Scientist: What surface of the target does the binder cover?

Colleague: A largely acidic patch on an MmcQ/YjbR family DNA-binding protein from Haloprofundus, where charged helices lie beside loops with exposed hydrophobic side chains. All structures and binding outcomes here come from computation, not experiment.

Scientist: The target sequence is: MVYPSAERSGRLSEAFENLVLSWPGVRISHRNGYATYCVGDRPFAVVDGMRLALTDLTSEAREALEKEWFADPFRGETGIVETWATVCISPDELESLLPFVRRSYEMARGVEW

The starting antibody Fv is: VH: DVQLQESGPGLVKPSQSLSLTCTVTGYSITSGHFWNWIRQFPGNKLEWMGYISYSGSTGYNPSLKSRISITRDTSKNQFFLQLNSVTTEDTATYYCAILRHRTNYWGQGTLVTVSA VL: DIVLTQSPTIMSVSPGEKVTLTCSASSSVNNNLLYWYQQKPGSSPKVWIYSTNRLASGVPARFSGSGSGTSYSLTISSMEAEDAASYFCLQTEDLPRTFGGGTKLELK

Backbone model:
Amino acid sequence: MVYPSAERSGRLSEAFENLVLSWPGVRISHRNGYATYCVGDRPFAVVDGMRLALTDLTSEAREALEKEWFADPFRGETGIVETWATVCISPDELESLLPFVRRSYEMARGVEW
Amino acid sequence: DVQLQESGPGLVKPSQSLSLTCTVTGYSITSGHFWNWIRQFPGNKLEWMGYISYSGSTGYNPSLKSRISITRDTSKNQFFLQLNSVTTEDTATYYCAILRHRTNYWGQGTLVTVSA
Amino acid sequence: DIVLTQSPTIMSVSPGEKVTLTCSASSSVNNNLLYWYQQKPGSSPKVWIYSTNRLASGVPARFSGSGSGTSYSLTISSMEAEDAASYFCLQTEDLPRTFGGGTKLELK
Repeated sequence: MVYPSAERSGRLSEAFENLVLSWPGVRISHRNGYATYCVGDRPFAVVDGMRLALTDLTSEAREALEKEWFADPFRGETGIVETWATVCISPDELESLLPFVRRSYEMARGVEW
Repeated sequence: DVQLQESGPGLVKPSQSLSLTCTVTGYSITSGHFWNWIRQFPGNKLEWMGYISYSGSTGYNPSLKSRISITRDTSKNQFFLQLNSVTTEDTATYYCAILRHRTNYWGQGTLVTVSA
Repeated sequence: DIVLTQSPTIMSVSPGEKVTLTCSASSSVNNNLLYWYQQKPGSSPKVWIYSTNRLASGVPARFSGSGSGTSYSLTISSMEAEDAASYFCLQTEDLPRTFGGGTKLELK
């Protein structure tokens, strides 16, 4: 059984929920122990412990993030997702990533319309 | 490329205030990041003092909370350190920096000596 | 406050020897938020290893890092003259951000 990371390092997940759950169409699903944030059927972020993966950035936005932050592919239980940009942060640093979170969200939201 | 440079008086008398400026070029301090002050004492020990974020929020080391203020002037792309009621124990090299950034964005440091 | 303790304070090492520097935390740290900085005299610190075991750009492959919980290490597989410097660990999980006291690595 895989528990959500909320109890052990769920501080980031809680902060992220508070940031994005009011955004139109956002919902959370849990799979493989990760909190996955979606708009409609499209994920825009995954939170695991102190890892935040942005799953719907354009290559330009991903390159901009990688230029400013240490960012790596997402290393999940089922393998590596090369196109997801993963940054390790504490909850107090989440605000500094907001521009990139919003870009991933807007990409995931806008394509379905 | 982003560059950070510290400036301010190198000598401060006990009980007065230490005031430093970090001038940032190549990046707007309102566009991202947390903008930190860090000091290094004689003997090489490093202490994180606090930050001001791109949105203007601040966080301070509790050991300094009653004496520290970090502010900014976004029109000049500068952020500032004020440390009140200094003693000789505040003698250190003061750095402004972005922590945890892939590129090494620290200023060169400025020595501030507190003496009578 | 999470206290990071580095020992020894000074280490002298001959060229070619393996080096292991340690950093102990007073409470558990998420190893994604544990960093190592290198500092040479007259220069500001540079990020050297991020997230415990990821080398910063330009860091030679002879460097590695490991650890979790309260116990962390930086290893140099074969000491070179250019590696002589002070090394500091940093945690960014909690405020205040805290540095270890540092280890000065000298070439014997």

Binder residues carry HC for heavy chain or LC for light chain; all others are the target's. Numbering is sequential along each chain. What comes of HC Tyr51→Gly with HC Ser57→Tyr, both in CDR-H2?

Colleague: This candidate ranks far lower than the parent sequence, meaning the best design so far. HC Tyr51 originally grazes Asp92, and HC Ser57 hydrogen-bonds to Glu95. The candidate has no reliable pose, so its contacts are unknown, but removing one ring and adding another may reshape the loop.

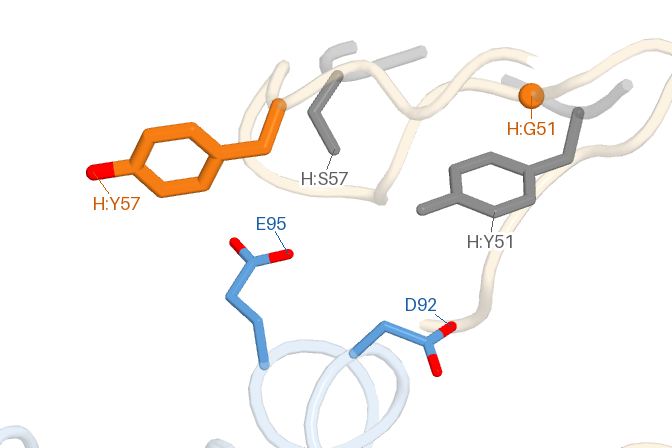
HC Tyr51→Gly and HC Ser57→Tyr near Asp92 and Glu95, with old side chains gray, new ones orange and target residues blue. In every panel, a dashed line is a polar contact in that particular model; a bond that most other predictions lack is treated as absent in the text.

Scientist: And HC Tyr27→Ser in CDR-H1 with LC Asp94→Ser in CDR-L3?

Colleague: The pair is predicted to diminish binding sharply. In the parent sequence, HC Tyr27 rests against Glu68 and hydrogen-bonds to it, while LC Asp94 forms a salt bridge with Arg11. The new arrangement is uncertain, but serine offers neither tyrosine's reach nor aspartate's charge.

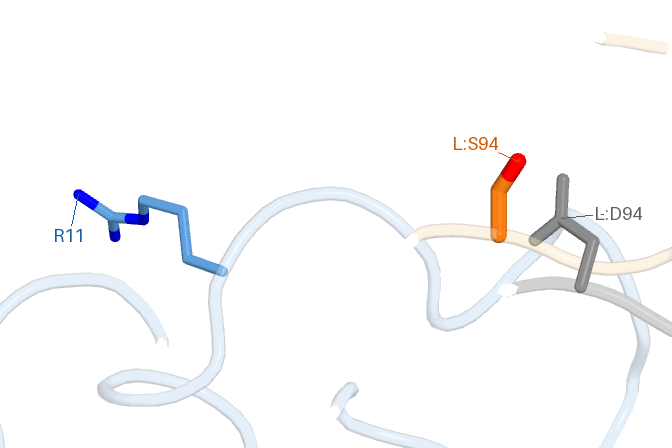
LC Asp94→Ser beside target Arg11.

Scientist: What about HC His101→Gln in CDR-H3 with LC Arg54→Asn in CDR-L2?

Colleague: The calculation strongly disfavors them and cannot place the binder confidently. HC His101 normally touches Glu68 and hydrogen-bonds to its backbone. LC Arg54 pairs with Asp72, though close to the like-charged Arg75. Losing that salt bridge may cost more than easing the repulsion returns.

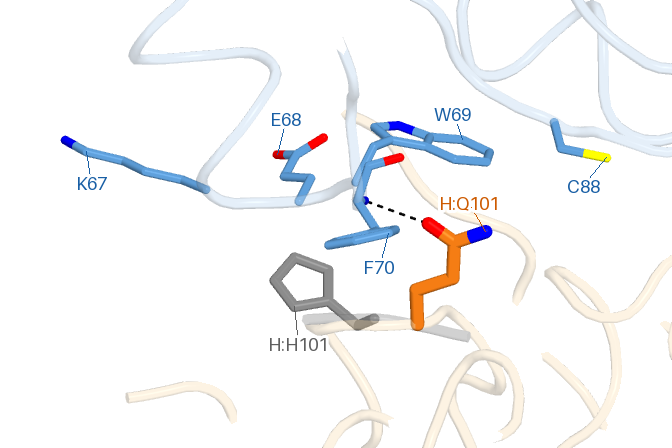
HC His101→Gln with target Glu68, Trp69 and Phe70.

Scientist: How does LC Asn30→Tyr in CDR-L1 fare with the framework mutation LC Tyr50→Val?

Colleague: It ranks far lower, with no dependable structure. Beforehand, LC Asn30 lies against Met50, while LC Tyr50 meets Phe70 and hydrogen-bonds to Asp72. Valine has no ring or hydroxyl for those roles, though either mutation could be responsible.

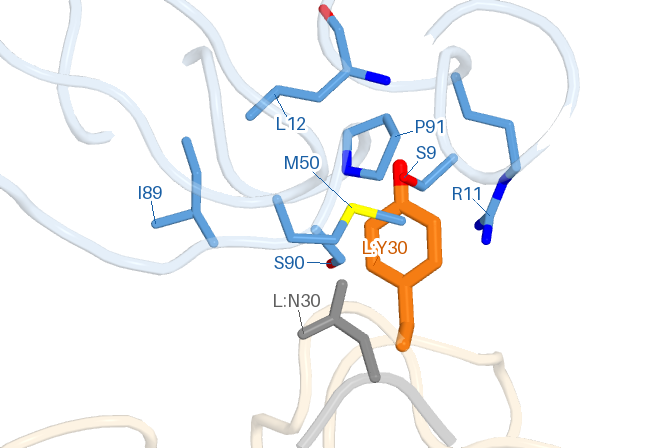
LC Asn30→Tyr, overlaid on the parent sequence's pose, near target Arg11, Met50 and Ser90.

Scientist: Suppose HC Tyr27→Trp comes with LC Leu95→Ile in CDR-L3?

Colleague: That is computed to be very unfavorable. Tryptophan may not reproduce tyrosine's hydrogen bond to Glu68, and isoleucine branches differently from the leucine touching Asp92. Without a trustworthy pose, the size of the drop is unexplained.

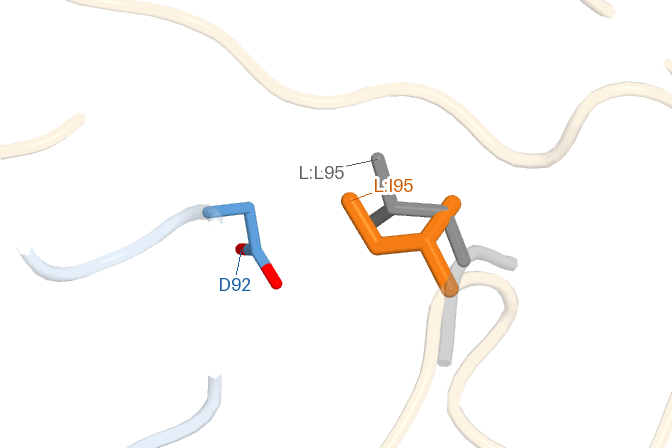
LC Leu95→Ile beside target Asp92.

Scientist: What of HC His101→Tyr and HC Arg102→Leu in CDR-H3?

Colleague: They are predicted to diminish binding greatly, leaving the pose unresolved. The histidine hydrogen-bonds to the backbone of Glu68, and the arginine to that of Glu66 while leaning on Phe70. Leucine's side chain cannot donate a hydrogen bond, which may matter at this helix end.

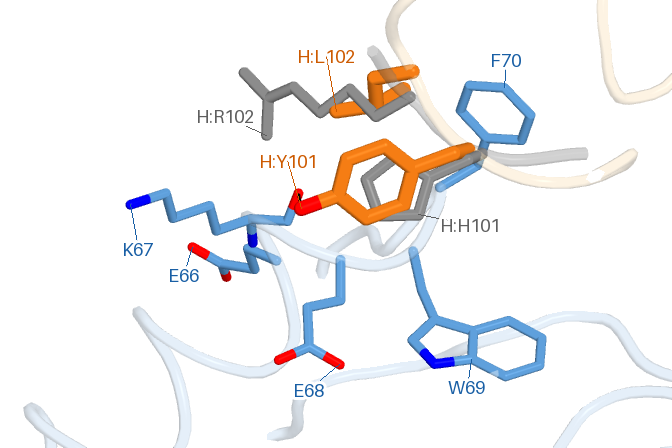
HC His101→Tyr and HC Arg102→Leu along target Glu66 through Phe70.

Scientist: And LC Leu33→Tyr in CDR-L1 with LC Arg97→Asn in CDR-L3?

Colleague: This candidate ranks far lower and cannot be placed reliably. LC Leu33 nestles among Met50, Cys88, Ile89 and Ser90, where tyrosine may be too bulky. LC Arg97 forms salt bridges with target Asp92 and Glu93, which neutral asparagine cannot replace.

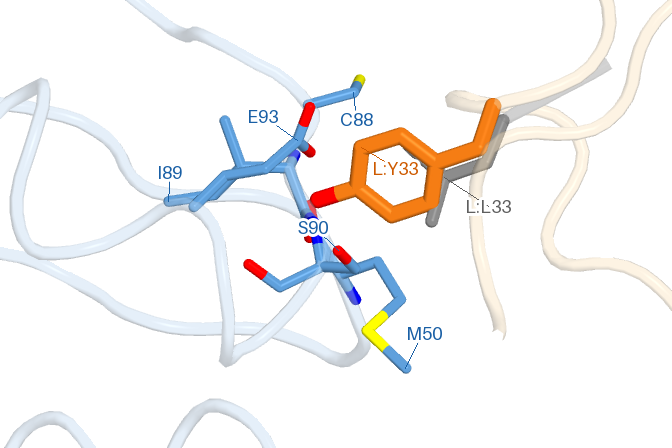
LC Leu33→Tyr, overlaid on the parent sequence's pose, among target Met50, Cys88, Ile89 and Ser90.

Scientist: What happens with HC Phe34→Leu in CDR-H1 and LC Asn30→Val?

Colleague: They are heavily disfavored by the calculation. The phenylalanine covers Asp92, Glu93 and Ser96 on a target helix, and the asparagine touches Met50. No clear pose emerges, but leucine may cover that helix less well than a flat ring.

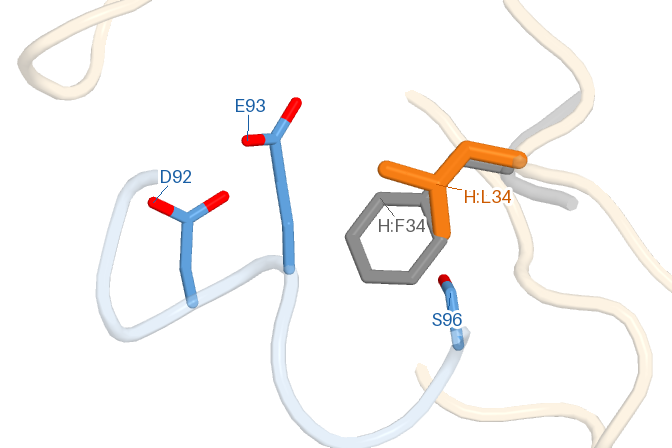
HC Phe34→Leu with target Asp92, Glu93 and Ser96.

Scientist: How about LC Arg54→Tyr with LC Leu95→Phe?

Colleague: The result is computed to be highly unfavorable, so the starting design remains the parent sequence. Tyrosine lacks the charge that pairs with Asp72, and phenylalanine may crowd Asp92 where leucine fits. These are inferences, since the new geometry is uncertain.

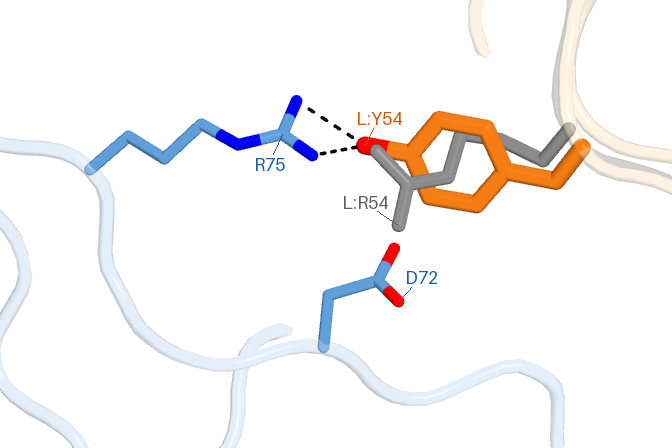
LC Arg54→Tyr near target Asp72 and Arg75.

Scientist: What do HC His101→Ser and HC Thr103→Pro do in CDR-H3?

Colleague: They are predicted to boost binding, and both enter the parent sequence. Serine gives up histidine's hydrogen bond and only brushes Glu68 and Phe70. Proline settles against Lys67 and Glu68, whereas threonine hardly reaches Lys67. Elsewhere, HC Arg102 gains a hydrogen bond to the Trp69 backbone, and LC Glu93 loses its backbone hydrogen bond to Arg11. A smaller residue near a rigid proline may seat the loop better, but neither earns the credit alone.

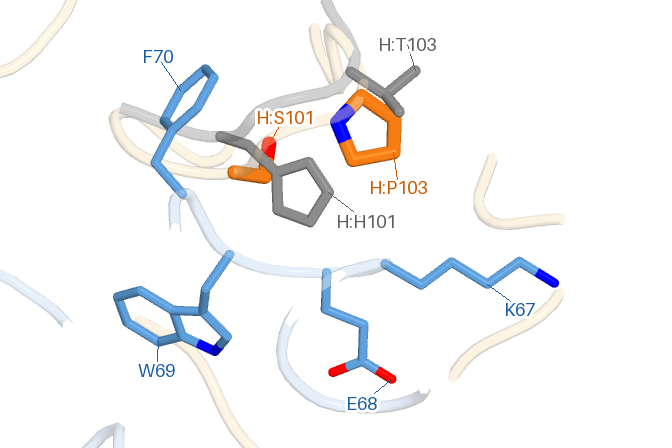
HC His101→Ser and HC Thr103→Pro along target Lys67 through Phe70.

Scientist: From there, what about HC Arg102→Tyr with LC Asn32→Tyr in CDR-L1?

Colleague: That ranks lower. HC Arg102 now hydrogen-bonds to the backbone at Glu66, Glu68, Trp69 and Ala71, and lies against Trp69 and Phe70. Tyrosine keeps only the Phe70 contact. LC Tyr32 retains asparagine's contact with Cys88 and adds Arg51, apparently too little to compensate.

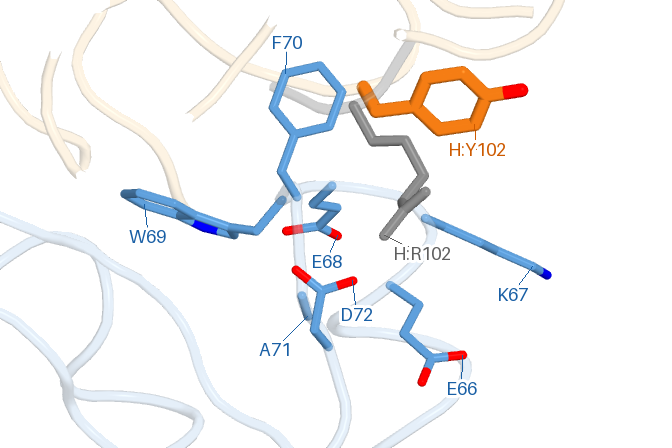
HC Arg102→Tyr along target Glu66 through Asp72.

Scientist: And HC His33→Arg in CDR-H1 with LC Leu33→Phe?

Colleague: The calculation strongly disfavors the pair and finds no convincing pose. HC His33 hydrogen-bonds to Glu68 and touches Trp69, where arginine may be too long. As with tyrosine, a ring replacing LC Leu33 may overfill the space by Met50 and Cys88.

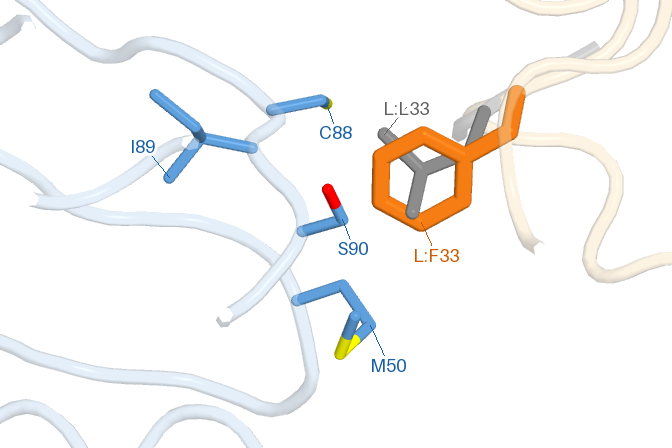
LC Leu33→Phe among target Met50, Cys88, Ile89 and Ser90.

Scientist: How do HC Tyr54→Phe in CDR-H2 and HC Arg100→Gly in CDR-H3 fare?

Colleague: They are computed to be favorable and are carried forward. Phenylalanine stays against Glu95 and Ser96, without tyrosine's hydrogen bond to the Glu95 backbone. Glycine merely skims Phe70, giving up arginine's salt bridge to target Glu93, hydrogen bond to the Cys88 backbone and contact with Ile89. These losses do not explain the gain; perhaps glycine relieves loop strain.

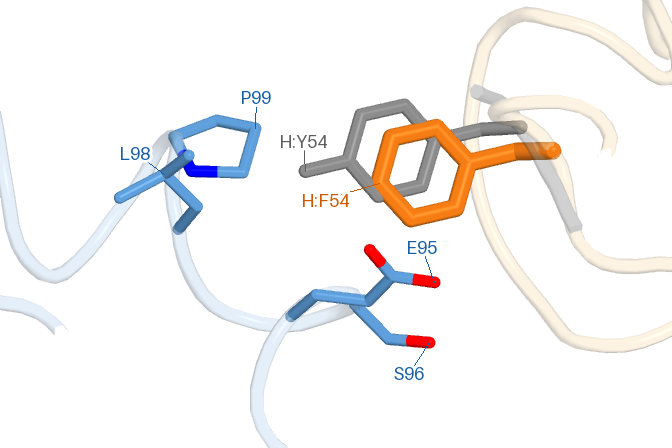
HC Tyr54→Phe near target Glu95, Ser96, Leu98 and Pro99.

Scientist: What about HC His33→Val with HC Gly59→Ser in CDR-H2?

Colleague: This candidate ranks higher and becomes the parent sequence. Histidine lies against Glu68 and Trp69, whereas valine just grazes Ser96. HC position 59 makes no lasting target contact either way. Hydrogen bonds appear from the HC Gly32 backbone to Ser96, HC Tyr51 to Asp92, and HC Ser101 to the Cys88 backbone. Packing is lost between HC Phe34 and Asp92, and between LC Arg54 and Asp72. The benefit may therefore come from neighbors resettling.

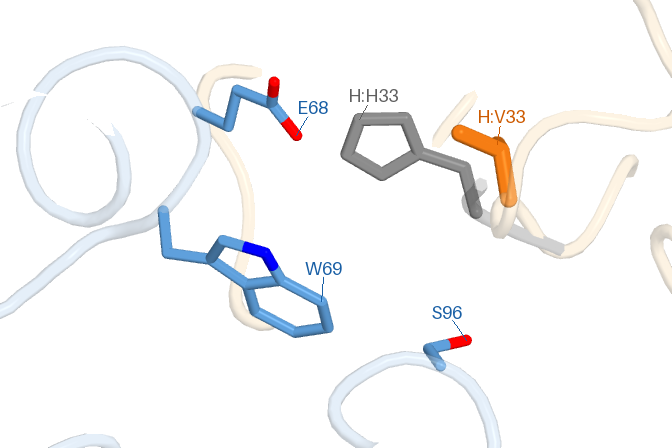
HC His33→Val with target Glu68, Trp69 and Ser96.

Scientist: And HC Ser101→Met with LC Arg97→Gln?

Colleague: They are predicted to diminish binding severely, with no credible pose. HC Ser101 now touches Trp69 and hydrogen-bonds to the backbones of Phe70 and Cys88, in a space methionine may overfill. LC Arg97 hydrogen-bonds to Ser90 and pairs with target Asp92 and Glu93, whose charge glutamine cannot balance.

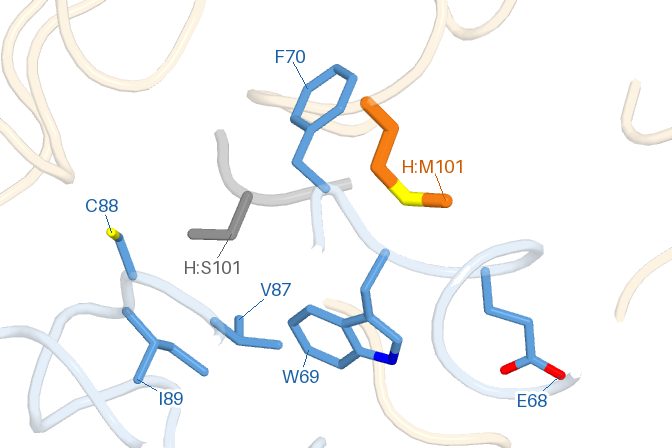
HC Ser101→Met, overlaid on the parent sequence's pose, near target Trp69, Phe70 and Cys88.

Scientist: What comes of HC Ser101→Ala with HC Pro103→Phe?

Colleague: It ranks far lower. Alanine loses serine's hydrogen bonds and Trp69 contact, scarcely reaching Phe70. Proline sits against Trp69 and Phe70, but phenylalanine only brushes Lys67. HC Arg102 also loses a salt bridge to Glu68, suggesting that the loop shifts.

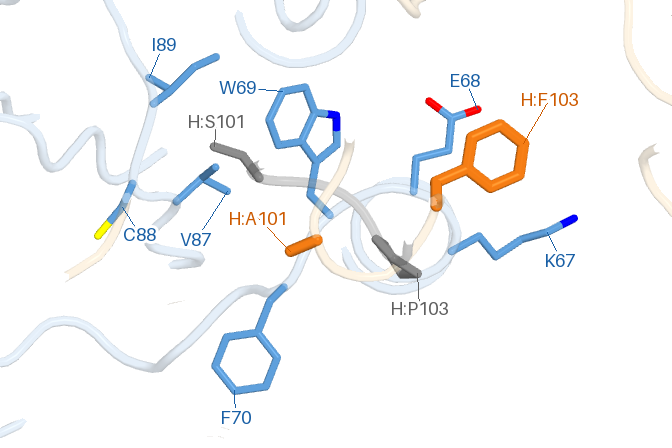
HC Ser101→Ala and HC Pro103→Phe near target Lys67 through Phe70 and Cys88.

Scientist: Which design is best overall?

Colleague: The one with HC His33→Val, HC Tyr54→Phe, HC Gly59→Ser, HC Arg100→Gly, HC His101→Ser and HC Thr103→Pro, and an unchanged light chain. It ranks far higher than the start, and its interface is predicted with confidence.

Its sequence is: VH: DVQLQESGPGLVKPSQSLSLTCTVTGYSITSGVFWNWIRQFPGNKLEWMGYISFSGSTSYNPSLKSRISITRDTSKNQFFLQLNSVTTEDTATYYCAILGSRPNYWGQGTLVTVSA VL: DIVLTQSPTIMSVSPGEKVTLTCSASSSVNNNLLYWYQQKPGSSPKVWIYSTNRLASGVPARFSGSGSGTSYSLTISSMEAEDAASYFCLQTEDLPRTFGGGTKLELK

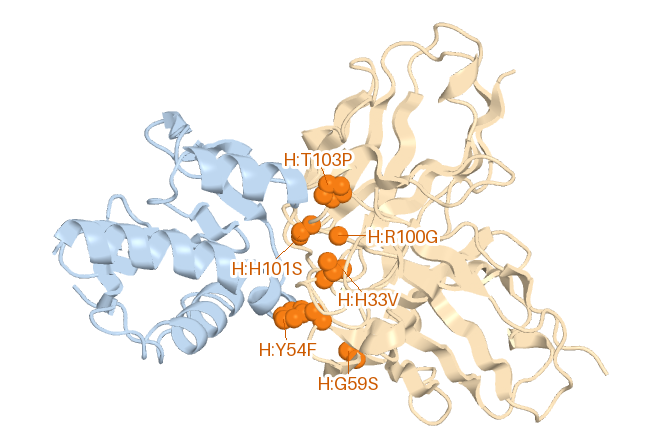
The whole final complex, with the target pale blue, the binder pale orange and side chains that differ from the start as orange spheres.

Scientist: So what does this target want from a binder?

Colleague: Mutations come in pairs here, so individual preferences are inferred. The predictions favor a CDR-H3 fitted closely to Glu68, Trp69 and Phe70: flexible HC Gly100, small polar HC Ser101, positive HC Arg102 and rigid HC Pro103. They favor keeping complementary charges, with LC Arg97 at target Asp92 and Glu93, LC Arg54 at Asp72, and LC Glu93 and LC Asp94 at Arg11. Aromatic HC Phe34, HC Tyr51 and HC Phe54 meet the acidic stretch from Asp92 to Ser96, LC Tyr50 covers Phe70, and aliphatic LC Leu33 fits beside Met50.

The predictions disfavor candidates that neutralize LC Arg54, LC Asp94 or LC Arg97, replace HC Arg102, or put bulky side chains at LC position 33 or HC positions 101 and 103. Yet not every polar contact needs saving: each favored candidate gives up some contact, so overall fit appears to matter more than any single bond.